The target is a CBS domain-containing protein from Actinomycetota.

Target sequence: MNVKEVMTKDLITLEPDASILDAAQLMKKFNVGTILITQNDKLTGILTDRDIVLRLIAENIDCQDAKLKDFMSQSPVSVSSNEDIQFVADMMAEHQIKRLPIIENNKLVGIVTLGDLSMVAPEQAQEVLEQCSKPLRKDIAA

Starting minibinder: SREEMARRRREAREELERLKAEYEELKGSMSEFEREDFETAAKSLEMTIERGSPDSVIEATGIYLDAMKELLEKARENRERERRNQ

Computed backbone of the complex, before any changes:
């Protein structure tokens, strides 16, 4: 099954110069834990609600003045729009993520959510959910 | 073609291993979050090279390699700055 058949095209994005507060407000408004950061339609970063807690709140940094580009993860996990859904599930499970960006011609064109996955591949979705319920991995090279 | 894809996968693996070796020397000059970013990109690239479609190899490999290179460049600058301040 091809990821194009499953992906959600309603994208919630911000640009790198937007504030952390802007990201938190979108997370609240759309009830999502992840914001994708794009510039010229290219995916440049990702920020999660956990990142806000760990990188800003726990460090006593004011979210209103902080910019996404300074705190976002600059190595967002993504796959091609022509990719197989099993590989998508494997990437989501390995990285413990519930939303996977989809790229076509070097542009962000969609996401696959855990909900999308559950509709077409429930066993794979259960595995992703199980991995996401475990503590986050801190170091894959050690 | 299959030969072109095999070459692209081989070249990406060679570059990945080169960057991983440099990372081991520089990770002391990286923040915890920068190390996590590098390791995430490296793992994603490994999975893409090994099991990704041809389109994923073509589109995603450059993104991961560029992210890893930028993180290492920043780490080199931090190390040089620290040495000058000693």
């Amino acid at each position: 099954m091809n990821v194009k058949e499953v992906m959600t095209k309603d994208l919630i994005t911000l640009e790198p110069d937007a504030s952390i507060l802007d990201a938190a407000q979108l997370m609240k408004k759309f009830n999502v834990g992840t914001i994708l950061i794009t510039q010229n339609d290219k995916l440049t970063g990702i920020l999660t609600d956990r990142d806000i807690v760990l990188r800003l709140i726990a460090e006593n940094i004011d979210c209103q003045d902080a910019k996404l580009k300074d705190f976002m993860s600059q190595s967002p996990v993504s796959v091609s729009s022509n990719e197989d859904i099993q590989f998508v599930a494997d990437m989501m499970a390995e990285h413990q993520i519930k939303r996977l960006p989809i790229i076509e011609n070097n542009k962000l064109v969609g996401i696959v959510t855990l909900g999308d996955l559950s509709m077409v591949a429930p066993e794979q979705a259960q595995e992703v959910l199980e991995q996401c319920s475990k503590p986050l991995r801190k170091d894959i090279a050690a | 073609s299959r030969e072109e894809m095999a070459r692209r996968r081989r070249e990406a693996r060679e570059e990945l291993e080169r960057l991983k070796a440099e990372y081991e020397e520089l990770k002391g000059s990286m923040s915890e979050f920068e190390r996590e970013d590098f390791e995430t990109a490296a793992k994603s690239l490994e999975m893409t090279i090994e099991r990704g479609s041809p389109d994923s190899v073509i589109e995603a490999t450059g993104i991961y390699l560029d992210a890893m290179k930028e993180l290492l460049e920043k780490a080199r600058e931090n190390r040089e700055r620290e040495r000058r301040n000693q």

All structures and outcomes described here were computed, and none was measured in an experiment.

## Variant 1: D37S

Asp37, on the binder's second helix, lay against target Ser73 and hydrogen-bonded to it, while its backbone bonded to Ser75. D37S was predicted to bind far more loosely than the starting design. No reliable pose emerged, suggesting that serine was too short, or lacked the charge, to hold this target loop. Asp37 stayed.

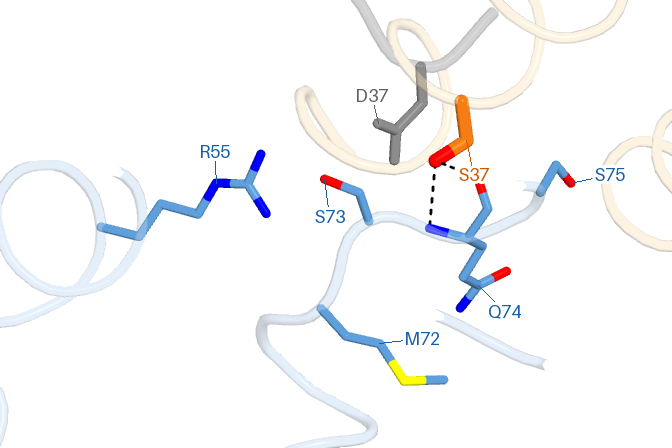
D37S beside target Arg55 and Met72 to Ser75, with the old side chain gray, the new one orange and target residues blue. In every panel, a dashed line is a polar contact in that particular model; a bond that most other predictions lack is treated as absent in the text.

## Variant 2: F33E and T40G

On the same binder helix, Phe33 rested against target Leu54 and Arg55, while Thr40 grazed Ser75, Val77 and His95. Together, F33E and T40G were a large setback for predicted binding. The complex could not be modelled with confidence. Either the new charge or a helix loosened by glycine could have been responsible, and both mutations were dropped.

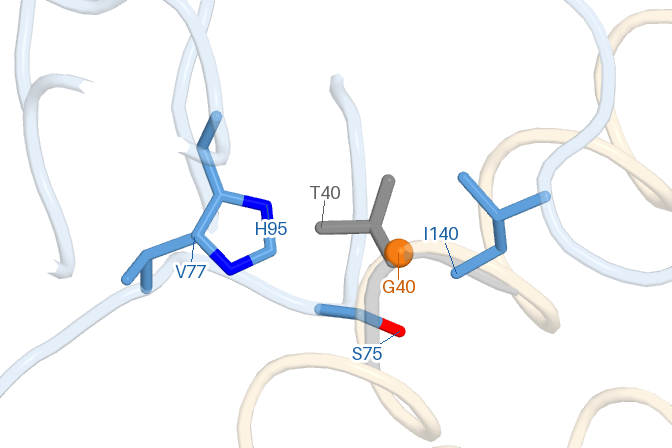
T40G, overlaid on the earlier pose, near target Ser75, Val77, His95 and Ile140.

## Variant 3: R2E

Arg2, in the binder's first helix, had no lasting contact with the target. R2E appeared inconsequential for predicted binding. The glutamate was equally uninvolved, although binder Glu36 gained contact with target Lys138. The starting design remained the current lead.

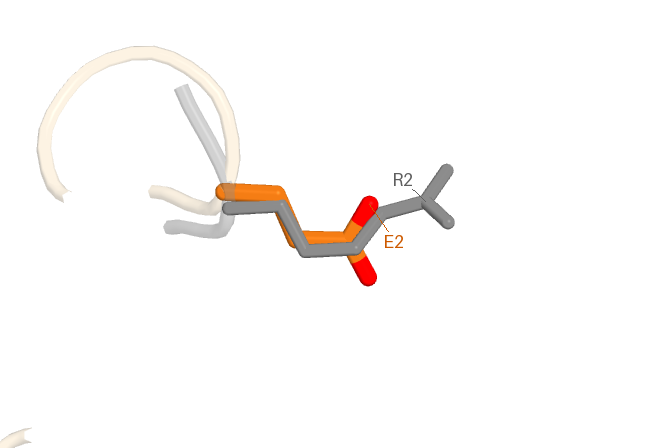
R2E, with no target residue close enough to be drawn.

## Variant 4: F33N

F33N replaced the binder's aromatic ring next to target Leu54 and Arg55 with a small amide. It sharply reduced modelled binding and left no dependable pose. The site probably needed a nonpolar surface that asparagine could not supply, and the mutation was discarded.

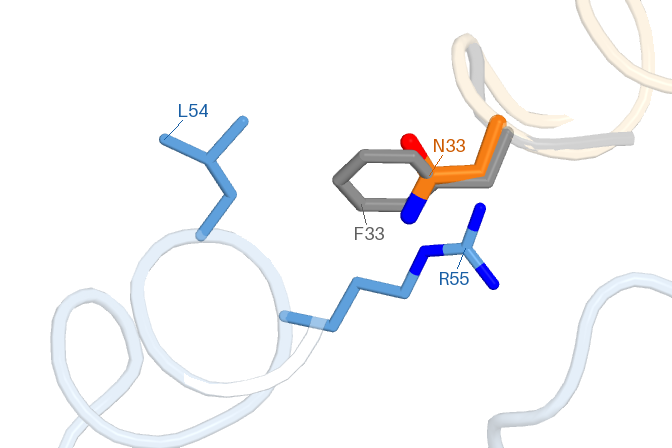
F33N, overlaid on the earlier pose, beside target Leu54 and Arg55.

## Variant 5: F33L

F33L exchanged the same ring, against target Leu54 and Arg55, for a branched aliphatic group. The variant was predicted to bind more tightly and became the current lead. Leu33 only brushed target Arg55, Phe71, Met72 and Ser73, but binder Asp37 settled against Gln74 and Ser75, and binder Lys43 formed a salt bridge with Glu94. Binder Ser56 lost its hydrogen bond to the target's Ser80 backbone. A smaller hydrophobic residue may have let the helix seat better.

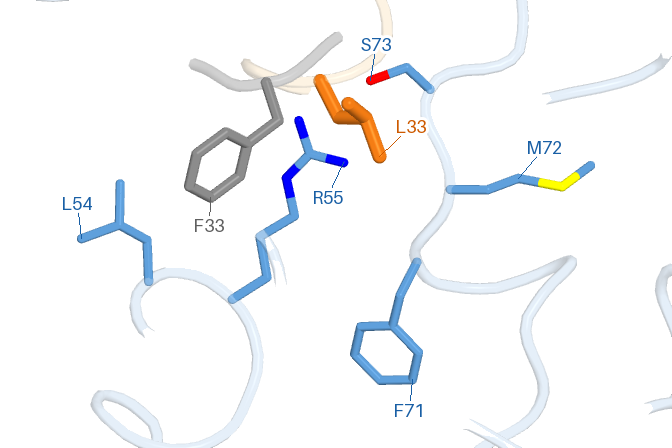
F33L among target Leu54, Arg55, Phe71, Met72 and Ser73.

## Variant 6: E82R

Glu82, late in the binder's third helix, made no persistent target contact. E82R was a neutral change for computed binding. Arginine found no partner either, which probably explained why reversing the charge mattered so little. It was not adopted.

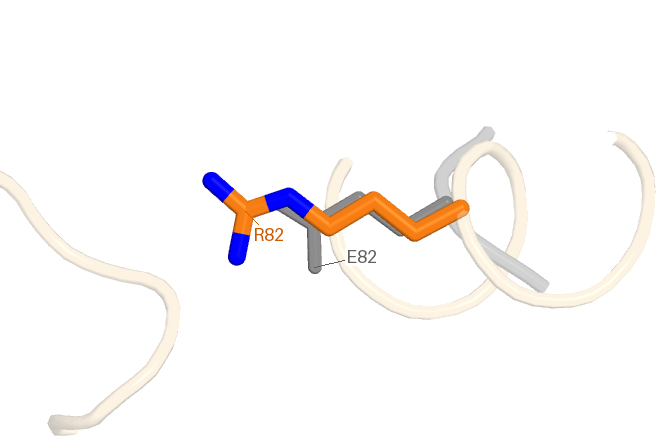
E82R, with no target residue within drawing range.

## Variant 7: S53Y

Ser53, in the loop between the binder's second and third helices, hydrogen-bonded to target Glu83 through both side chain and backbone. S53Y appeared to make little difference to predicted binding. Tyrosine kept the backbone bond and leaned on Glu83 and Asp84, while binder Glu36 reached target Lys138 and binder Glu59 bonded to the Asn106 backbone. These gains may have merely offset the lost side-chain bond. Serine was retained.

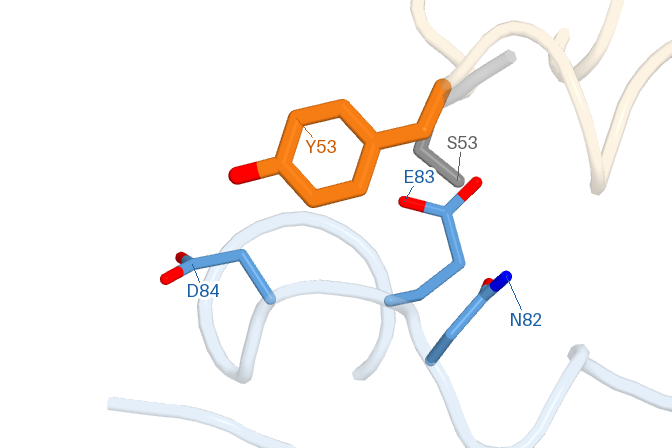
S53Y next to target Asn82, Glu83 and Asp84.

## Variant 8: L33M

Binder Leu33 lightly touched target Arg55 and Phe71 to Ser73. L33M reduced predicted binding relative to the current lead. Methionine actually made fuller contact with Arg55 and Phe71, so the contacts did not explain the loss, though its flexibility may have carried a cost. Leucine stayed.

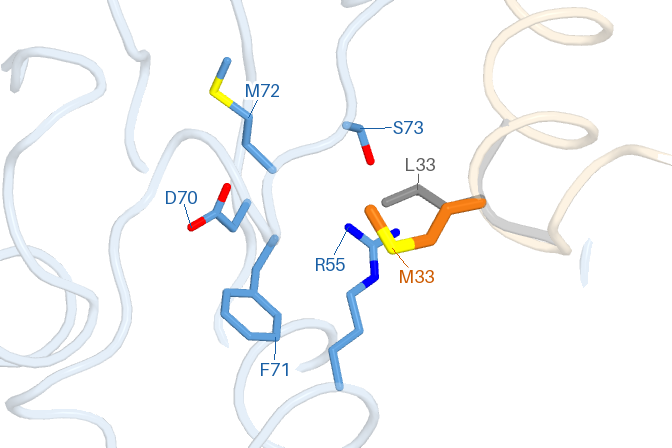
L33M near target Arg55 and Asp70 to Ser73.

## Variant 9: D37F

In the current lead, Asp37 lay along target Ser73 to Ser75, with hydrogen bonds to the Gln74 backbone and, from its own backbone, to Ser75. D37F was expected to bind much more weakly and was set aside. It gave no trustworthy pose, plausibly because a bulky ring could not replace the carboxylate's hydrogen bonding.

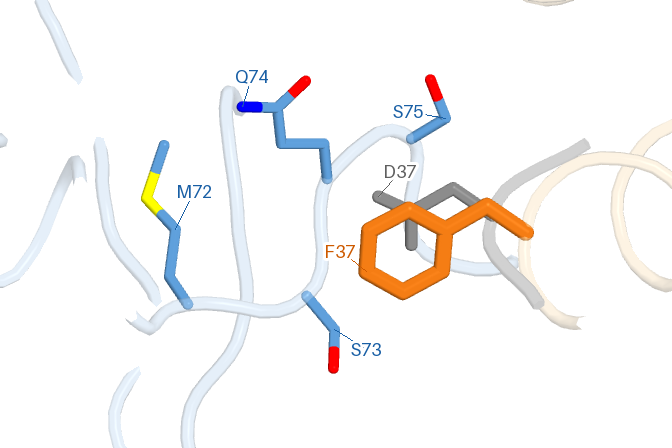
D37F beside target Met72, Ser73, Gln74 and Ser75.

## Variant 10: A60L

Ala60, on the binder's third helix, made no steady contact with the target. A60L improved predicted binding and was carried into the current lead. Leucine reached target Val79 and Ile103, apparently covering a hydrophobic patch that alanine had left unused. Binder Ser56 regained its bond to the Ser80 backbone, and binder Met47 and Asp55 met Phe87 and Asn82. Some contacts were lost, including binder Glu59's bond to Ser80.

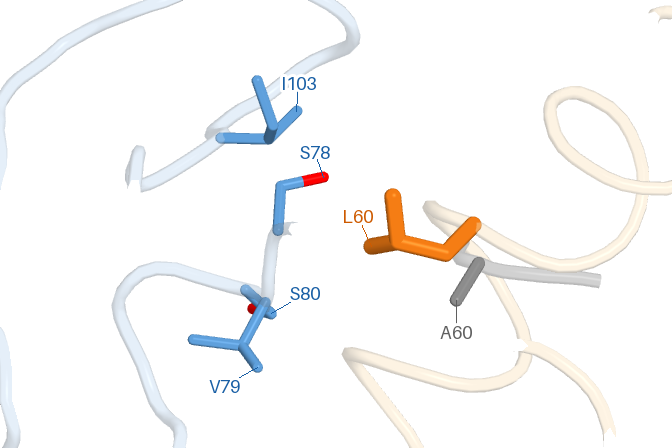
A60L with target Ser78, Val79, Ser80 and Ile103.

## Variant 11: D37N and Y64F

Binder Asp37 gripped the target's Ser73 to Ser75 loop, and Tyr64, on the binder's third helix, hydrogen-bonded to the Ser78 backbone. D37N with Y64F appeared highly detrimental to modelled binding. Asn37 kept the bond to Gln74 but lost the backbone bond to Ser75. Phe64, lacking the hydroxyl, only skimmed Pro76 and Ser78. Binder Glu59 recovered its bond to target Ser80. The loss could not be assigned to either mutation, and neither was kept.

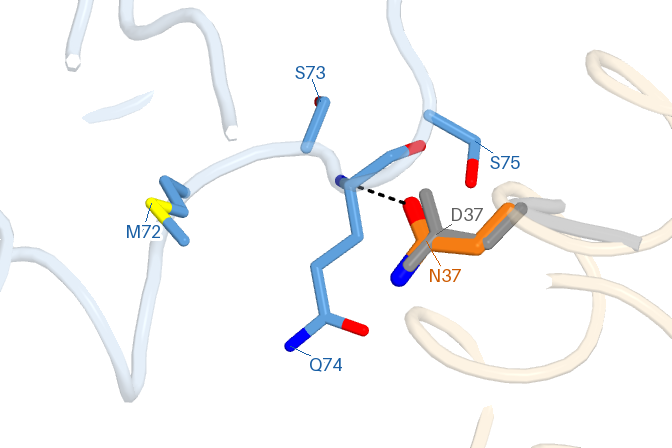
D37N alongside target Met72 to Ser75.

## Variant 12: R2E and A67K

Binder Arg2 had no regular target partner, and Ala67, on the third helix, just reached target Ser75. Combining R2E and A67K improved predicted binding, and both entered the current lead. Lys67 lay against target Gln74 and hydrogen-bonded to it, binder Thr40 closed on Ser75, and Glu2 remained uninvolved. R2E had been neutral in the starting design, which pointed toward the lysine's longer polar reach, but A67K was never tested alone.

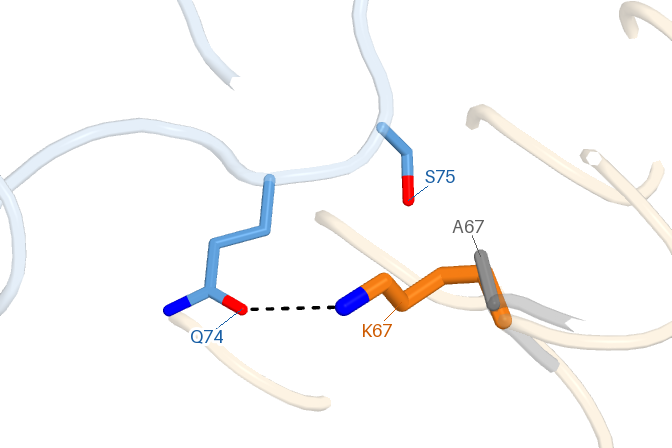
A67K beside target Gln74 and Ser75.

## Variant 13: D37L

Binder Asp37 still contacted target Ser73 and Gln74 and hydrogen-bonded to Gln74 and Ser75. D37L was predicted to be far looser than the current lead and was rejected. No convincing pose was found. Leucine has roughly aspartate's shape, so the result suggested that polar chemistry mattered here more than filling space.

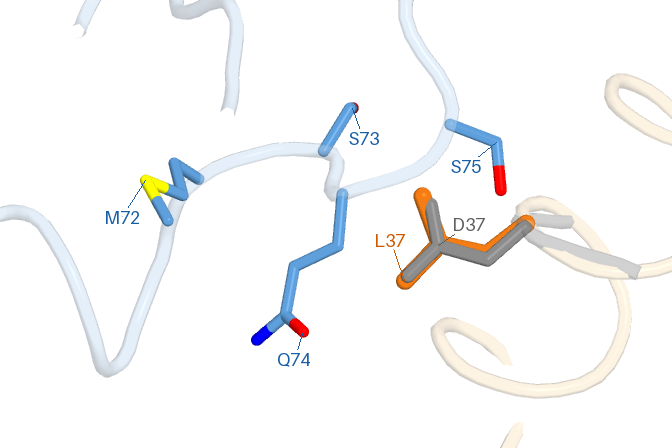
D37L, overlaid on the earlier pose, by target Met72 to Ser75.

## Variant 14: E59K

Glu59, on the binder's third helix, rested on target Glu104 and hydrogen-bonded to the backbones of Asn105 and Asn106. E59K was a setback for predicted binding. Lysine merely grazed Ser80 and Asn82. Binder Asp55 gained a bond to target Ser80, but binder Ser56 lost its own, and binder Glu36 left Lys138. Despite the acidic Glu104 nearby, the site seemed to want an acceptor for backbone amides, which lysine cannot be. Glu59 stayed.

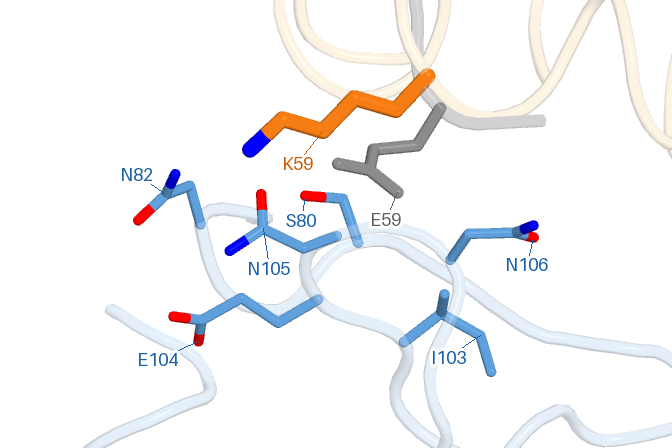
E59K near target Ser80, Asn82 and Ile103 to Asn106.

## Variant 15: R35A and E59K

Arg35, on the binder's second helix, brushed target Ala142, while binder Glu59 held the Glu104 to Asn106 turn. R35A with E59K appeared severely detrimental to computed binding, and the pair was dropped. Ala35 had no stable contact, and Lys59 again lacked the backbone bonds. The fall exceeded that for E59K alone, hinting at a role for Arg35 that its faint contact did not explain.

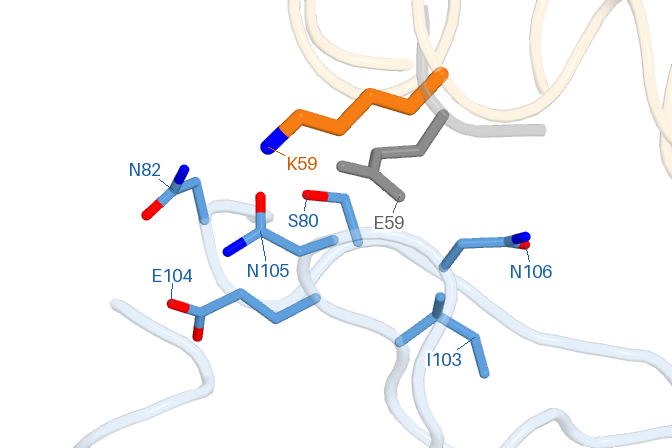
E59K in the double mutant, near target Ser80, Asn82 and Ile103 to Asn106.

## Variant 16: L33K

Binder Leu33 by now sat against target Phe71. L33K greatly reduced predicted binding and was not taken forward. The pose became uncertain, perhaps because lysine put a positive charge beside an aromatic ring and close to target Arg55, where a nonpolar group fitted better.

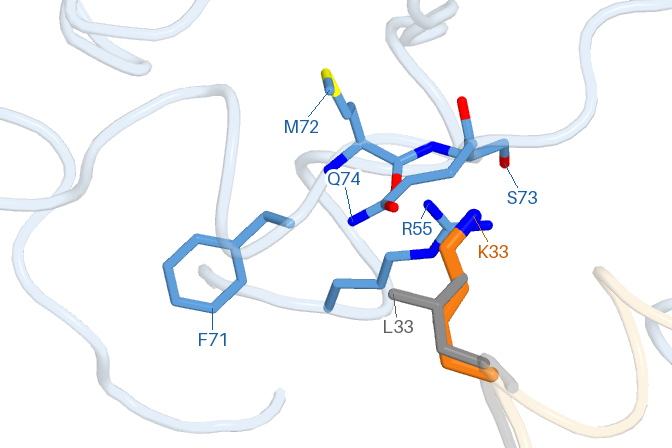
L33K, overlaid on the earlier pose, near target Arg55 and Phe71 to Gln74.

## Variant 17: L33E and D37H

Binder Leu33 covered target Phe71, and binder Asp37 held Ser73 to Ser75. With L33E and D37H, binding was predicted to be much weaker, and the complex had no well-defined pose. Both positions had been sensitive on their own, so either mutation could have sufficed. Neither was adopted.

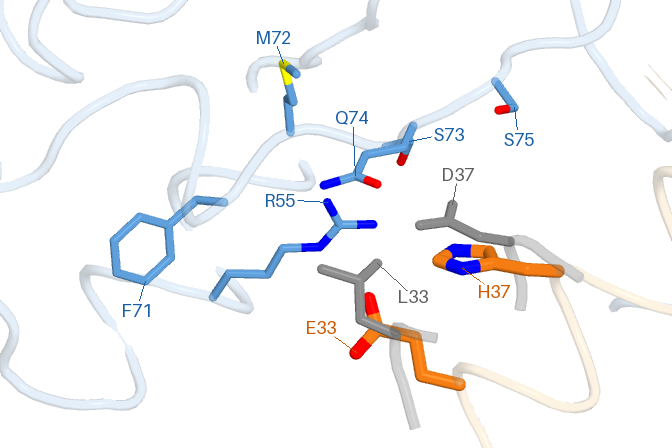
L33E and D37H with target Arg55 and Phe71 to Ser75.

## What the predictions favor

The best design was variant 12, carrying R2E, F33L, A60L and A67K. Its interface was modelled with confidence, and it was predicted to bind far better than the start.

Final sequence: SEEEMARRRREAREELERLKAEYEELKGSMSELEREDFETAAKSLEMTIERGSPDSVIELTGIYLDKMKELLEKARENRERERRNQ

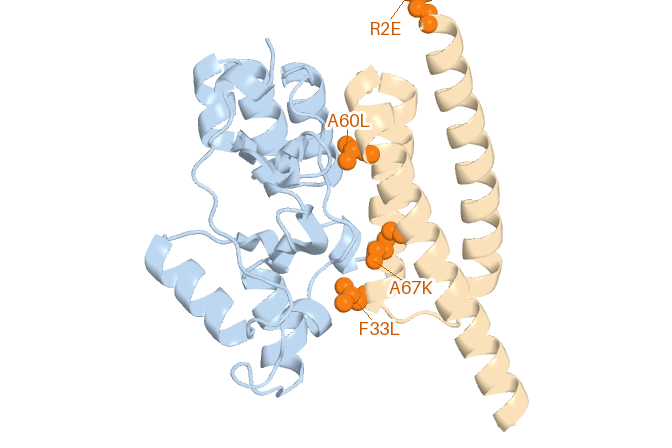
The final complex, with the target pale blue, the binder pale orange and side chains that differ from the start as orange spheres.

The predictions favored a binder whose second and third helices paired polar anchors with compact hydrophobic contacts. Binder position 37 wanted aspartate against target Ser73 to Ser75, since every variant replacing it scored far worse. Position 33 did best with leucine against Phe71, ahead of phenylalanine and methionine. Position 60 favored leucine over alanine, finally resting on Ser78 and Val79. Position 59 favored glutamate for the Asn105 and Asn106 backbones. Lys67 at target Gln74 and the Tyr64 hydroxyl at Ser78 looked worth keeping, though each was changed only in a pair.

Other binder contacts went untested: Met47 on target Phe87, Asp90, Met91 and Glu94, the salt bridges from Glu36, Lys43 and Arg51 to Arg55, Glu94 and Asp90, and the hydrogen bonds from Ser44, Asp55 and Ser56 to His95, Asn82 and Glu83. Binder positions 2, 53 and 82 tolerated the changes tried. The models argued against polar or charged residues at 33, replacing Asp37, and lysine at 59.